User: The target is 6-carboxy-5,6,7,8-tetrahydropterin synthase from Candidatus Thioglobus.

Target sequence: MFVLKIVTDFASAHSLRDYPGDCSRLHGHNWQVEMLVASKVLDDTGMAIDFREIKKQTKEVVKRLDHQYLNDVAPFDKLNPTAENIAKYFFEEVGKLINTNDVRVKEVTIWETLRASVTYSED

Starting antibody Fv: VH: EVQLVESGGGLVQPGGSLRLSCAASGFNLSDFTIHWVRQAPGKGLEWVASIALNMGLISYADSVKGRFTISADTSKNTAYLQMNSLRAEDTAVYYCARFPFRSSDDDDDDDDEYGPYWGQGTLVTVSS VL: DIQMTQSPSSLSASVGDRVTITCRASQSDIMQVAWYQQKPGKAPKLLIYSADRLESGVPSRFSGSRSGTDFTLTISSLQPEDFATYYCQQNDLDETTFGQGTKVEIK

Here is the predicted structure of the unmutated complex.
Amino acid sequence: MFVLKIVTDFASAHSLRDYPGDCSRLHGHNWQVEMLVASKVLDDTGMAIDFREIKKQTKEVVKRLDHQYLNDVAPFDKLNPTAENIAKYFFEEVGKLINTNDVRVKEVTIWETLRASVTYSED
Amino acid sequence: EVQLVESGGGLVQPGGSLRLSCAASGFNLSDFTIHWVRQAPGKGLEWVASIALNMGLISYADSVKGRFTISADTSKNTAYLQMNSLRAEDTAVYYCARFPFRSSDDDDDDDDEYGPYWGQGTLVTVSS
Amino acid sequence: DIQMTQSPSSLSASVGDRVTITCRASQSDIMQVAWYQQKPGKAPKLLIYSADRLESGVPSRFSGSRSGTDFTLTISSLQPEDFATYYCQQNDLDETTFGQGTKVEIK
């Protein structure tokens, strides 16, 4: 099994609804997205999937959130924009763009800061 | 083509007010953080204020907090700096700028969107 | 609240000399740092971004490096057109900080 990793980032602001601490106030983050994609097969050139394709499709999802107040952007207009829910969102939305029988999104890691992250997978 | 054009500078007495404008073209101002940076004659660069309109974030340097207000008008694609209670030490060329927020990835072959972009500057002189 | 302490404040050098300018961040090593060149009457020009990446169209004699909270701009062989003032910049989400500047004079 081959696992391919790309990293990208975006800037956005959010507020956590019904949270009793400082995170309930509007604040911003430089979010880092790590996208892991798994494949069991290689094509005739010896490639599982092009890194540029993974990055391109991940960036399509990034564009929806970048420089936004997440609480105004679906689905986060109803779902709390936590790092956990953002990680799951990228997992599902990028999966819709790249998943095949042989190639699947394996996991997504969202770094809220350089020292704090959440990883979502469905293993 | 990305451009930023400042206007509204001039001569004003201490305690007076001025409003600076930063007209943006070639991009949607609301999609980026816009900064005001000033430079007093013969001195270094000093950040003044920032607005990230779509994120709802506004920040000020301590030296101007309570006296200056940054704002934006999306219909005109223009940022503003309202300067009140001006002092002699506010005398400077005021630049508006858009600084890059670059990804850590290595695929940066289309960087016109990232900048940096600086305006030409507008001179504010506070003198009696 | 991050401070960028830049040194030296000025220097004189001859054409062909290697020149080194340093910035020290007051906190955390999780920053994007840029280096700018400014000539009188002009807006600053980007040389280095992300601490060590050369901006397109900038001569290869310019380089940047990082060690912990210390950031360095190096000009490997000073040219007459490099007479200018240089600034480091820490850029964050909604604020930025500039070093005090280094004036480079050519003898």

Expert: All structures and binding effects discussed here come from computation rather than measurement.

User: Numbering each chain sequentially, what does heavy-chain F32L+N54D+D106E do?

Expert: It is predicted to destabilize the complex greatly. In the starting design, our first reference, Asn54 makes a backbone-to-backbone hydrogen bond with target Tyr69, while Phe32 and Asp106 graze target His67 and Lys55, respectively. The variant has no reliable placement, and no single substitution can be blamed.

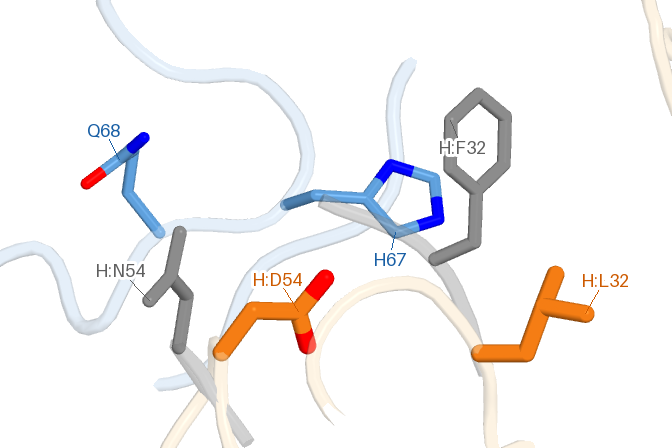
Heavy-chain N54D and F32L near target His67 and Gln68, with old side chains gray, new ones orange and target residues blue. Throughout, dashed lines are the polar contacts of just the one model drawn; a bond that most other predictions lack is treated as absent in the text.

User: What about heavy-chain D31K?

Expert: The predicted effect is neutral. Asp31 only brushes target His67, whereas Lys31 hydrogen-bonds to it through the backbone, and light-chain Ser28 gains a hydrogen bond to target Arg115. These additions bring no clear advantage, so the reference stays.

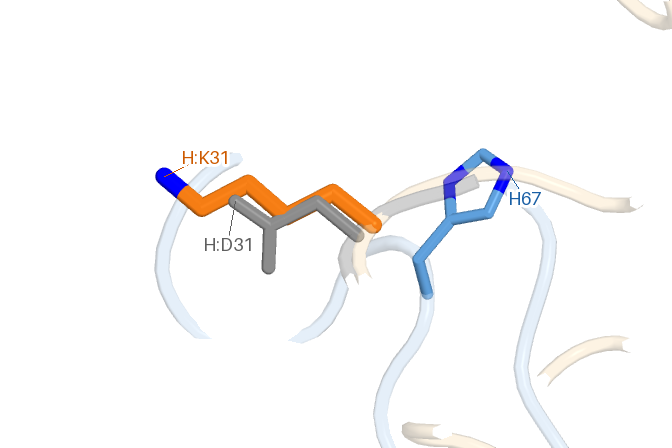
Heavy-chain D31K beside target His67.

User: How does heavy-chain L57N+D105E fare?

Expert: This pair is far inferior by the score. In the reference, Leu57 rests against target Leu26, and Asp105 forms salt bridges with target Lys55 and Lys59. The variant cannot be positioned with confidence. A polar amide may be a poor partner for leucine, or the longer acid may fit badly, but the two possibilities are not separated.

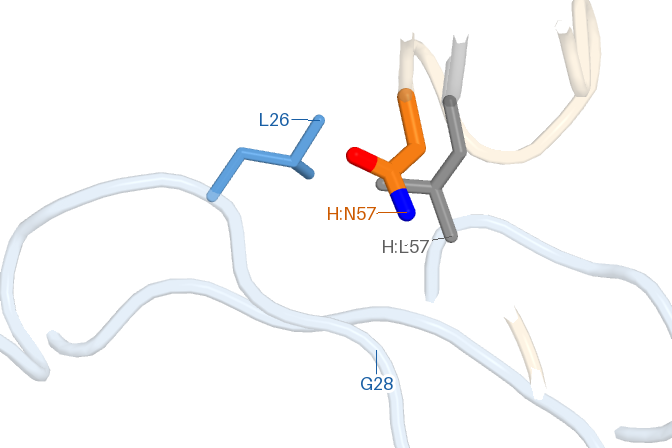
Heavy-chain L57N with target Leu26 and Gly28.

User: And heavy-chain D107N + light-chain L93M?

Expert: They come out about level by the score and are not kept. Light-chain Met93 preserves the leucine's packing against target Ala11, Gly28 and His29 and also reaches Asn30, suggesting that either hydrophobic side chain fits. Heavy-chain position 107 has no lasting contact before or after, while heavy-chain Arg102 newly meets target Asp9.

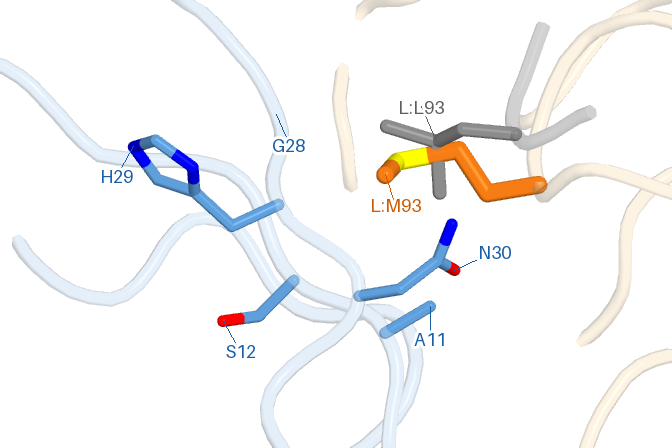
Light-chain L93M with target Ala11, Ser12, Gly28, His29 and Asn30.

User: What happens with heavy-chain D31L+S104N?

Expert: Predicted stability hardly moves, and the reference stands. Leu31 skims target His67 and Gln68, where aspartate skimmed only His67. Position 104 trades a faint contact with target Val7 for one with Asp9. Both positions remain marginal, which probably explains the indifference.

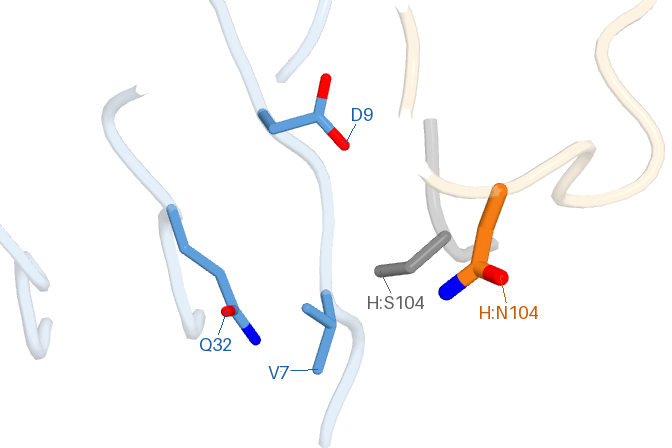
Heavy-chain S104N near target Val7, Asp9 and Gln32.

User: What does heavy-chain N54R do alone?

Expert: Its predicted effect is negative. Asn54's hydrogen bond to target Tyr69 gives way to an uncertain binding mode. Arginine has the same backbone atoms, so the side chain may matter through the shape it gives CDR-H2. Asparagine can adopt turn conformations that most residues find costly, which would also fit the earlier result involving Asp54.

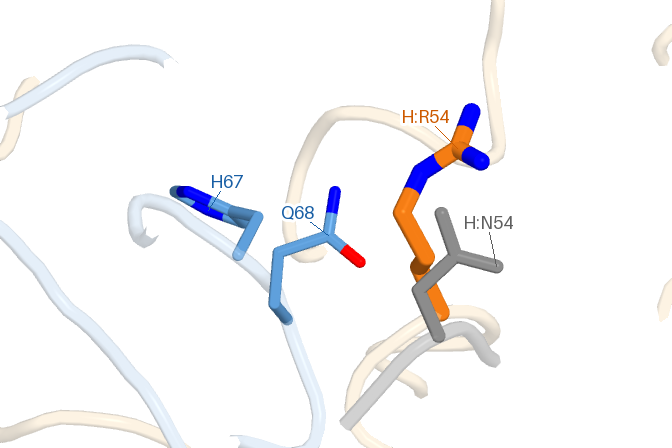
Heavy-chain N54R beside target His67 and Gln68.

User: Next door, how about heavy-chain M55F?

Expert: The complex is predicted to be strongly destabilized. Met55 nestles among target Ser12, Ala13, His67 and Gln68, but with phenylalanine no dependable arrangement emerges. A rigid ring may not fit where a slender, flexible chain does.

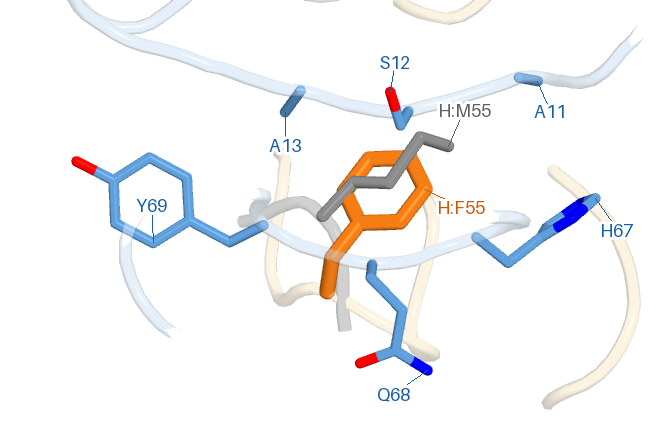
Heavy-chain M55F with target Ala11, Ser12, Ala13, His67, Gln68 and Tyr69.

User: And heavy-chain M55L+D107Y?

Expert: By the score, it is much inferior to the reference. The model cannot settle on a placement, so Met55's packing has no identifiable replacement. Asp107 had no persistent contact, though a tyrosine there could still contribute to the loss. Together with Phe55, this suggests that position 55 needs methionine's unbranched shape as well as its hydrophobicity.

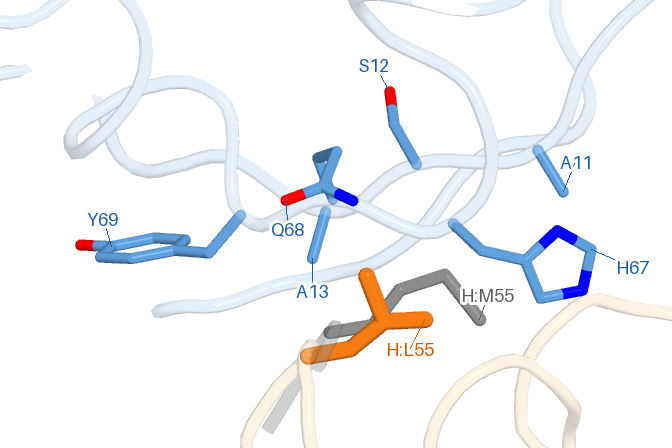
Heavy-chain M55L with target Ala11, Ser12, Ala13, His67, Gln68 and Tyr69.

User: What comes of heavy-chain G56R+P100K?

Expert: The pair is predicted to stabilize the complex and becomes the reference. Gly56 scarcely reached target Leu26. Arg56 lies against Leu26 and Tyr69 and forms a salt bridge with target Asp72, using both its hydrocarbon stem and its charged tip. Position 100 makes no steady contact either way, and light-chain Ser28 gains a hydrogen bond to target Arg115. Arginine offers the more visible explanation, but this step does not isolate it.

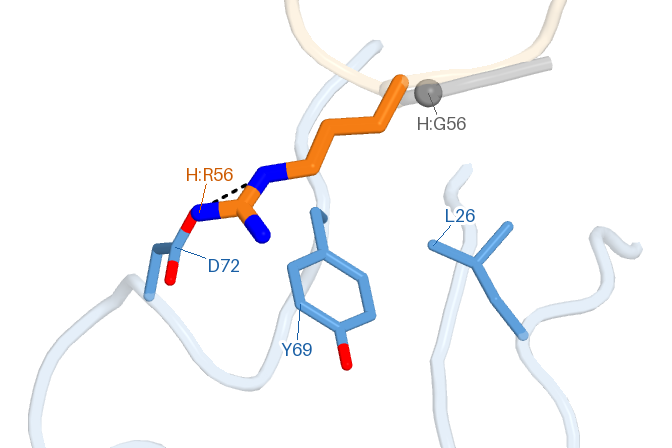
Heavy-chain G56R with target Leu26, Tyr69 and Asp72.

User: What about heavy-chain S103I+P116A + light-chain E55Q?

Expert: The predicted effect is positive, and all three are carried forward. Heavy-chain Ser103 only grazed target Asp9. Ile103 hydrogen-bonds to it through the backbone and packs against Asp9 and Asn30. Isoleucine favors extended conformations, which may suit these target strands. The other two positions stay out of regular contact, though indirect effects are possible. Heavy-chain Lys100 now forms a salt bridge with target Asp66, while heavy-chain Glu113 comes close to that same acid, a possible repulsion.

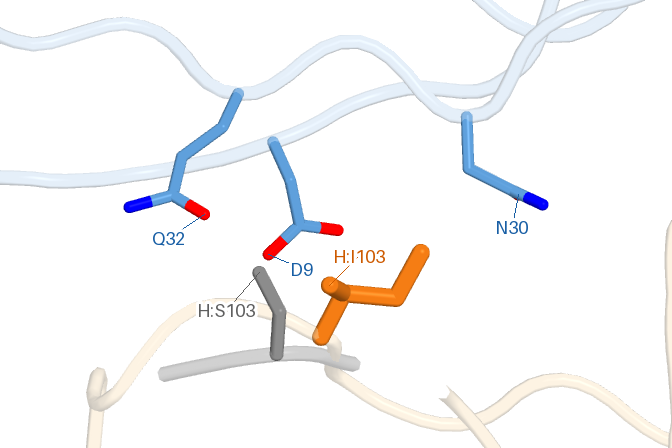
Heavy-chain S103I with target Asp9, Asn30 and Gln32.

User: How does heavy-chain D108W compare?

Expert: It is neither superior nor inferior by the score, so it is not adopted. Asp108 had no sustained contact, whereas tryptophan leans against target Arg52 and Lys55. Aromatic rings can pair well with basic side chains, but losing a negative charge near them may offset that benefit.

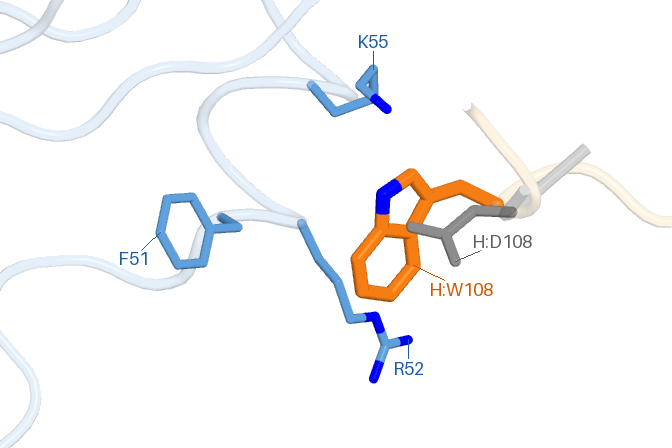
Heavy-chain D108W near target Phe51, Arg52 and Lys55.

User: What is the result of heavy-chain R56S+S104G + light-chain Q32G?

Expert: A large destabilization is predicted. Heavy-chain Ser56 loses arginine's packing and its salt bridge to target Asp72, keeping just a light touch on Leu26. In the current reference, heavy-chain Ser104 fits against target Thr8, Asp9 and Gln32, with backbone and side-chain hydrogen bonds to Asp9. Glycine merely brushes Val7 and Asp9. Light-chain position 32 also loses its faint contact with target Asn30. The heavy-chain losses look more important, although their shares are unknown.

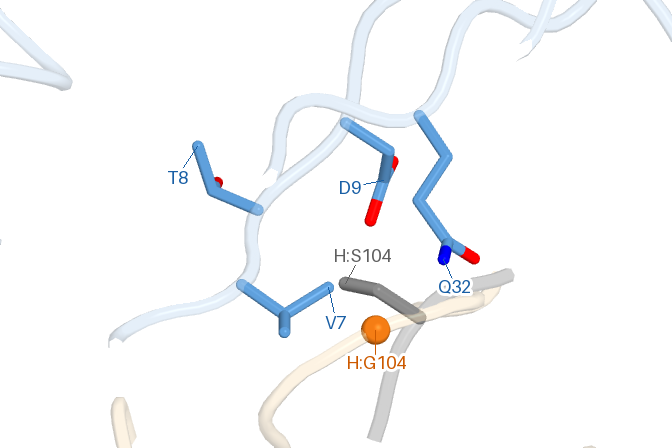
Heavy-chain S104G with target Val7, Thr8, Asp9 and Gln32.

User: And light-chain D29E?

Expert: The predicted effect is negligible, leaving the reference in place. Aspartate sits at the fringe of target Leu114 and Arg115, and the longer glutamate reaches Arg115 to form a salt bridge. Such a pair may gain little if it competes with surrounding water.

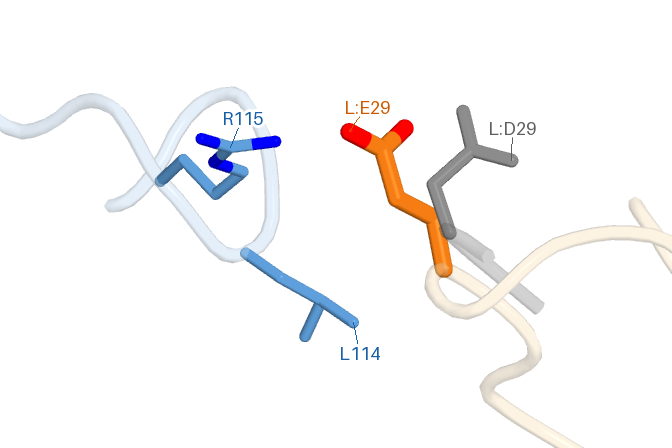
Light-chain D29E beside target Leu114 and Arg115.

User: Where does heavy-chain F32M+S104Y+D106E land?

Expert: It roughly ties with the reference by the score and is set aside. Tyr104 loses serine's side-chain hydrogen bond but keeps the backbone bond to target Asp9, and packs against Val7, Asp9 and Gln32. Compared with glycine, this suggests that the backbone bond and packing matter more than serine itself. Met32 grazes target His67 as phenylalanine did, and Glu106 loses a slight contact with target Lys55. Heavy-chain Lys100 and Asp105 gain contacts with target His67 and Thr8, respectively.

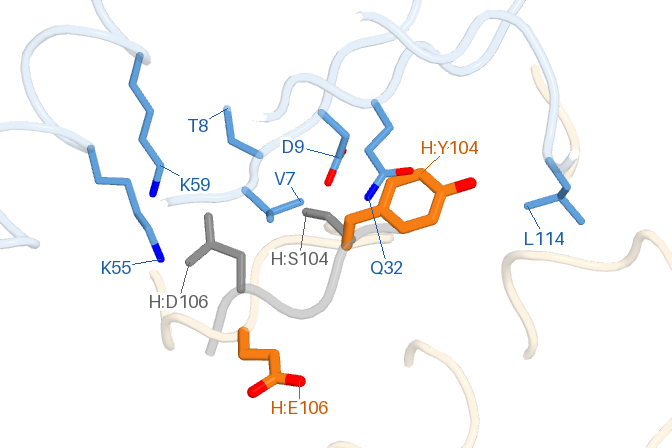
Heavy-chain S104Y and D106E with target Val7, Thr8, Asp9, Gln32, Lys55, Lys59 and Leu114.

User: What does heavy-chain D31K do on the present reference?

Expert: Here it is superior by the score and is kept. Lys31 only skims target His67, just as aspartate did, so its own contacts do not explain the gain. The new interactions are in CDR-H3, where Ile103 meets target Gln32 and Asp106 packs against and hydrogen-bonds to target Thr8. Since the same substitution was neutral earlier, its effect appears to depend on the rest of the binder.

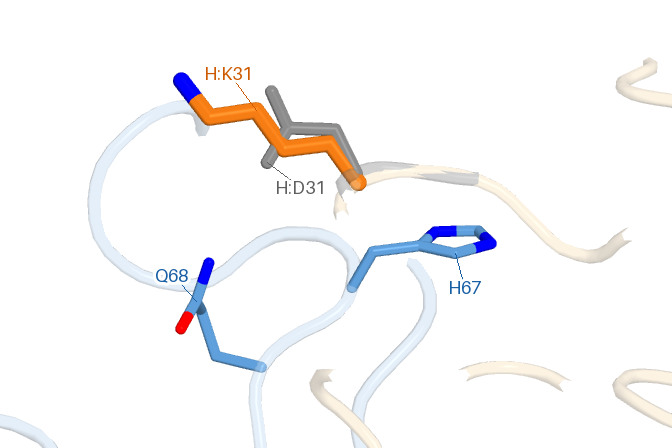
Heavy-chain D31K near target His67 and Gln68.

User: Which design is best overall?

Expert: The one from that step, which is far superior to the start by the score and has a confidently predicted interface. It carries heavy-chain D31K+G56R+P100K+S103I+P116A + light-chain E55Q.

Final sequence: VH: EVQLVESGGGLVQPGGSLRLSCAASGFNLSKFTIHWVRQAPGKGLEWVASIALNMRLISYADSVKGRFTISADTSKNTAYLQMNSLRAEDTAVYYCARFKFRISDDDDDDDDEYGAYWGQGTLVTVSS VL: DIQMTQSPSSLSASVGDRVTITCRASQSDIMQVAWYQQKPGKAPKLLIYSADRLQSGVPSRFSGSRSGTDFTLTISSLQPEDFATYYCQQNDLDETTFGQGTKVEIK

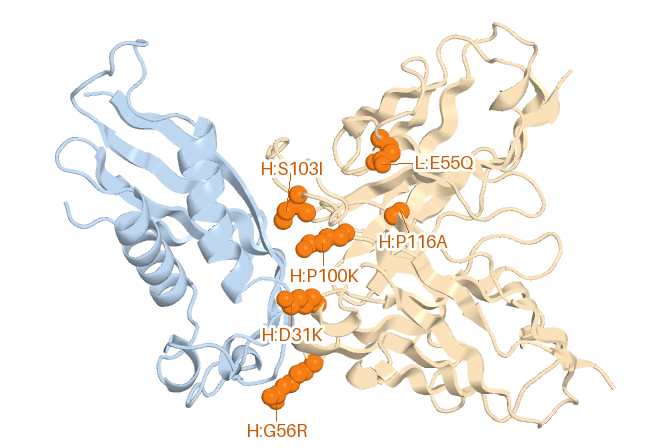
The whole final complex, with the target pale blue, the binder pale orange and side chains that differ from the start as orange spheres.

User: What does this target want from a binder?

Expert: The predictions favor a closely fitted CDR-H2. That means compact heavy-chain Asn54 bonding to the backbone of target Tyr69, flexible Met55 among target Ala11, Ser12, His67 and Gln68, long, basic Arg56 reaching target Asp72, and hydrophobic Leu57 against target Ala13 and Leu26.

In CDR-H3, they favor Ile103 and a residue at 104 that packs while keeping its backbone bond to target Asp9, as serine and tyrosine do. Charges are largely complementary in the final model: heavy-chain Lys100 and Arg102 pair with target Asp66 and Asp9, while heavy-chain Asp106, Asp107 and Asp109 engage the target's Lys55 and Lys59 patch. Light-chain position 93 accepts leucine or methionine beside target Gly28 and His29, and heavy-chain Lys31 helps only in the later setting.

The predictions argue against heavy-chain Arg54 and Phe55 and, less certainly because they came in combinations, against Asp54, Leu55, Ser56, Asn57, Gly104 and Glu105. Extra contacts from heavy-chain Trp108 or light-chain Glu29 bring no predicted gain, so preserving the fit of the central loops comes first.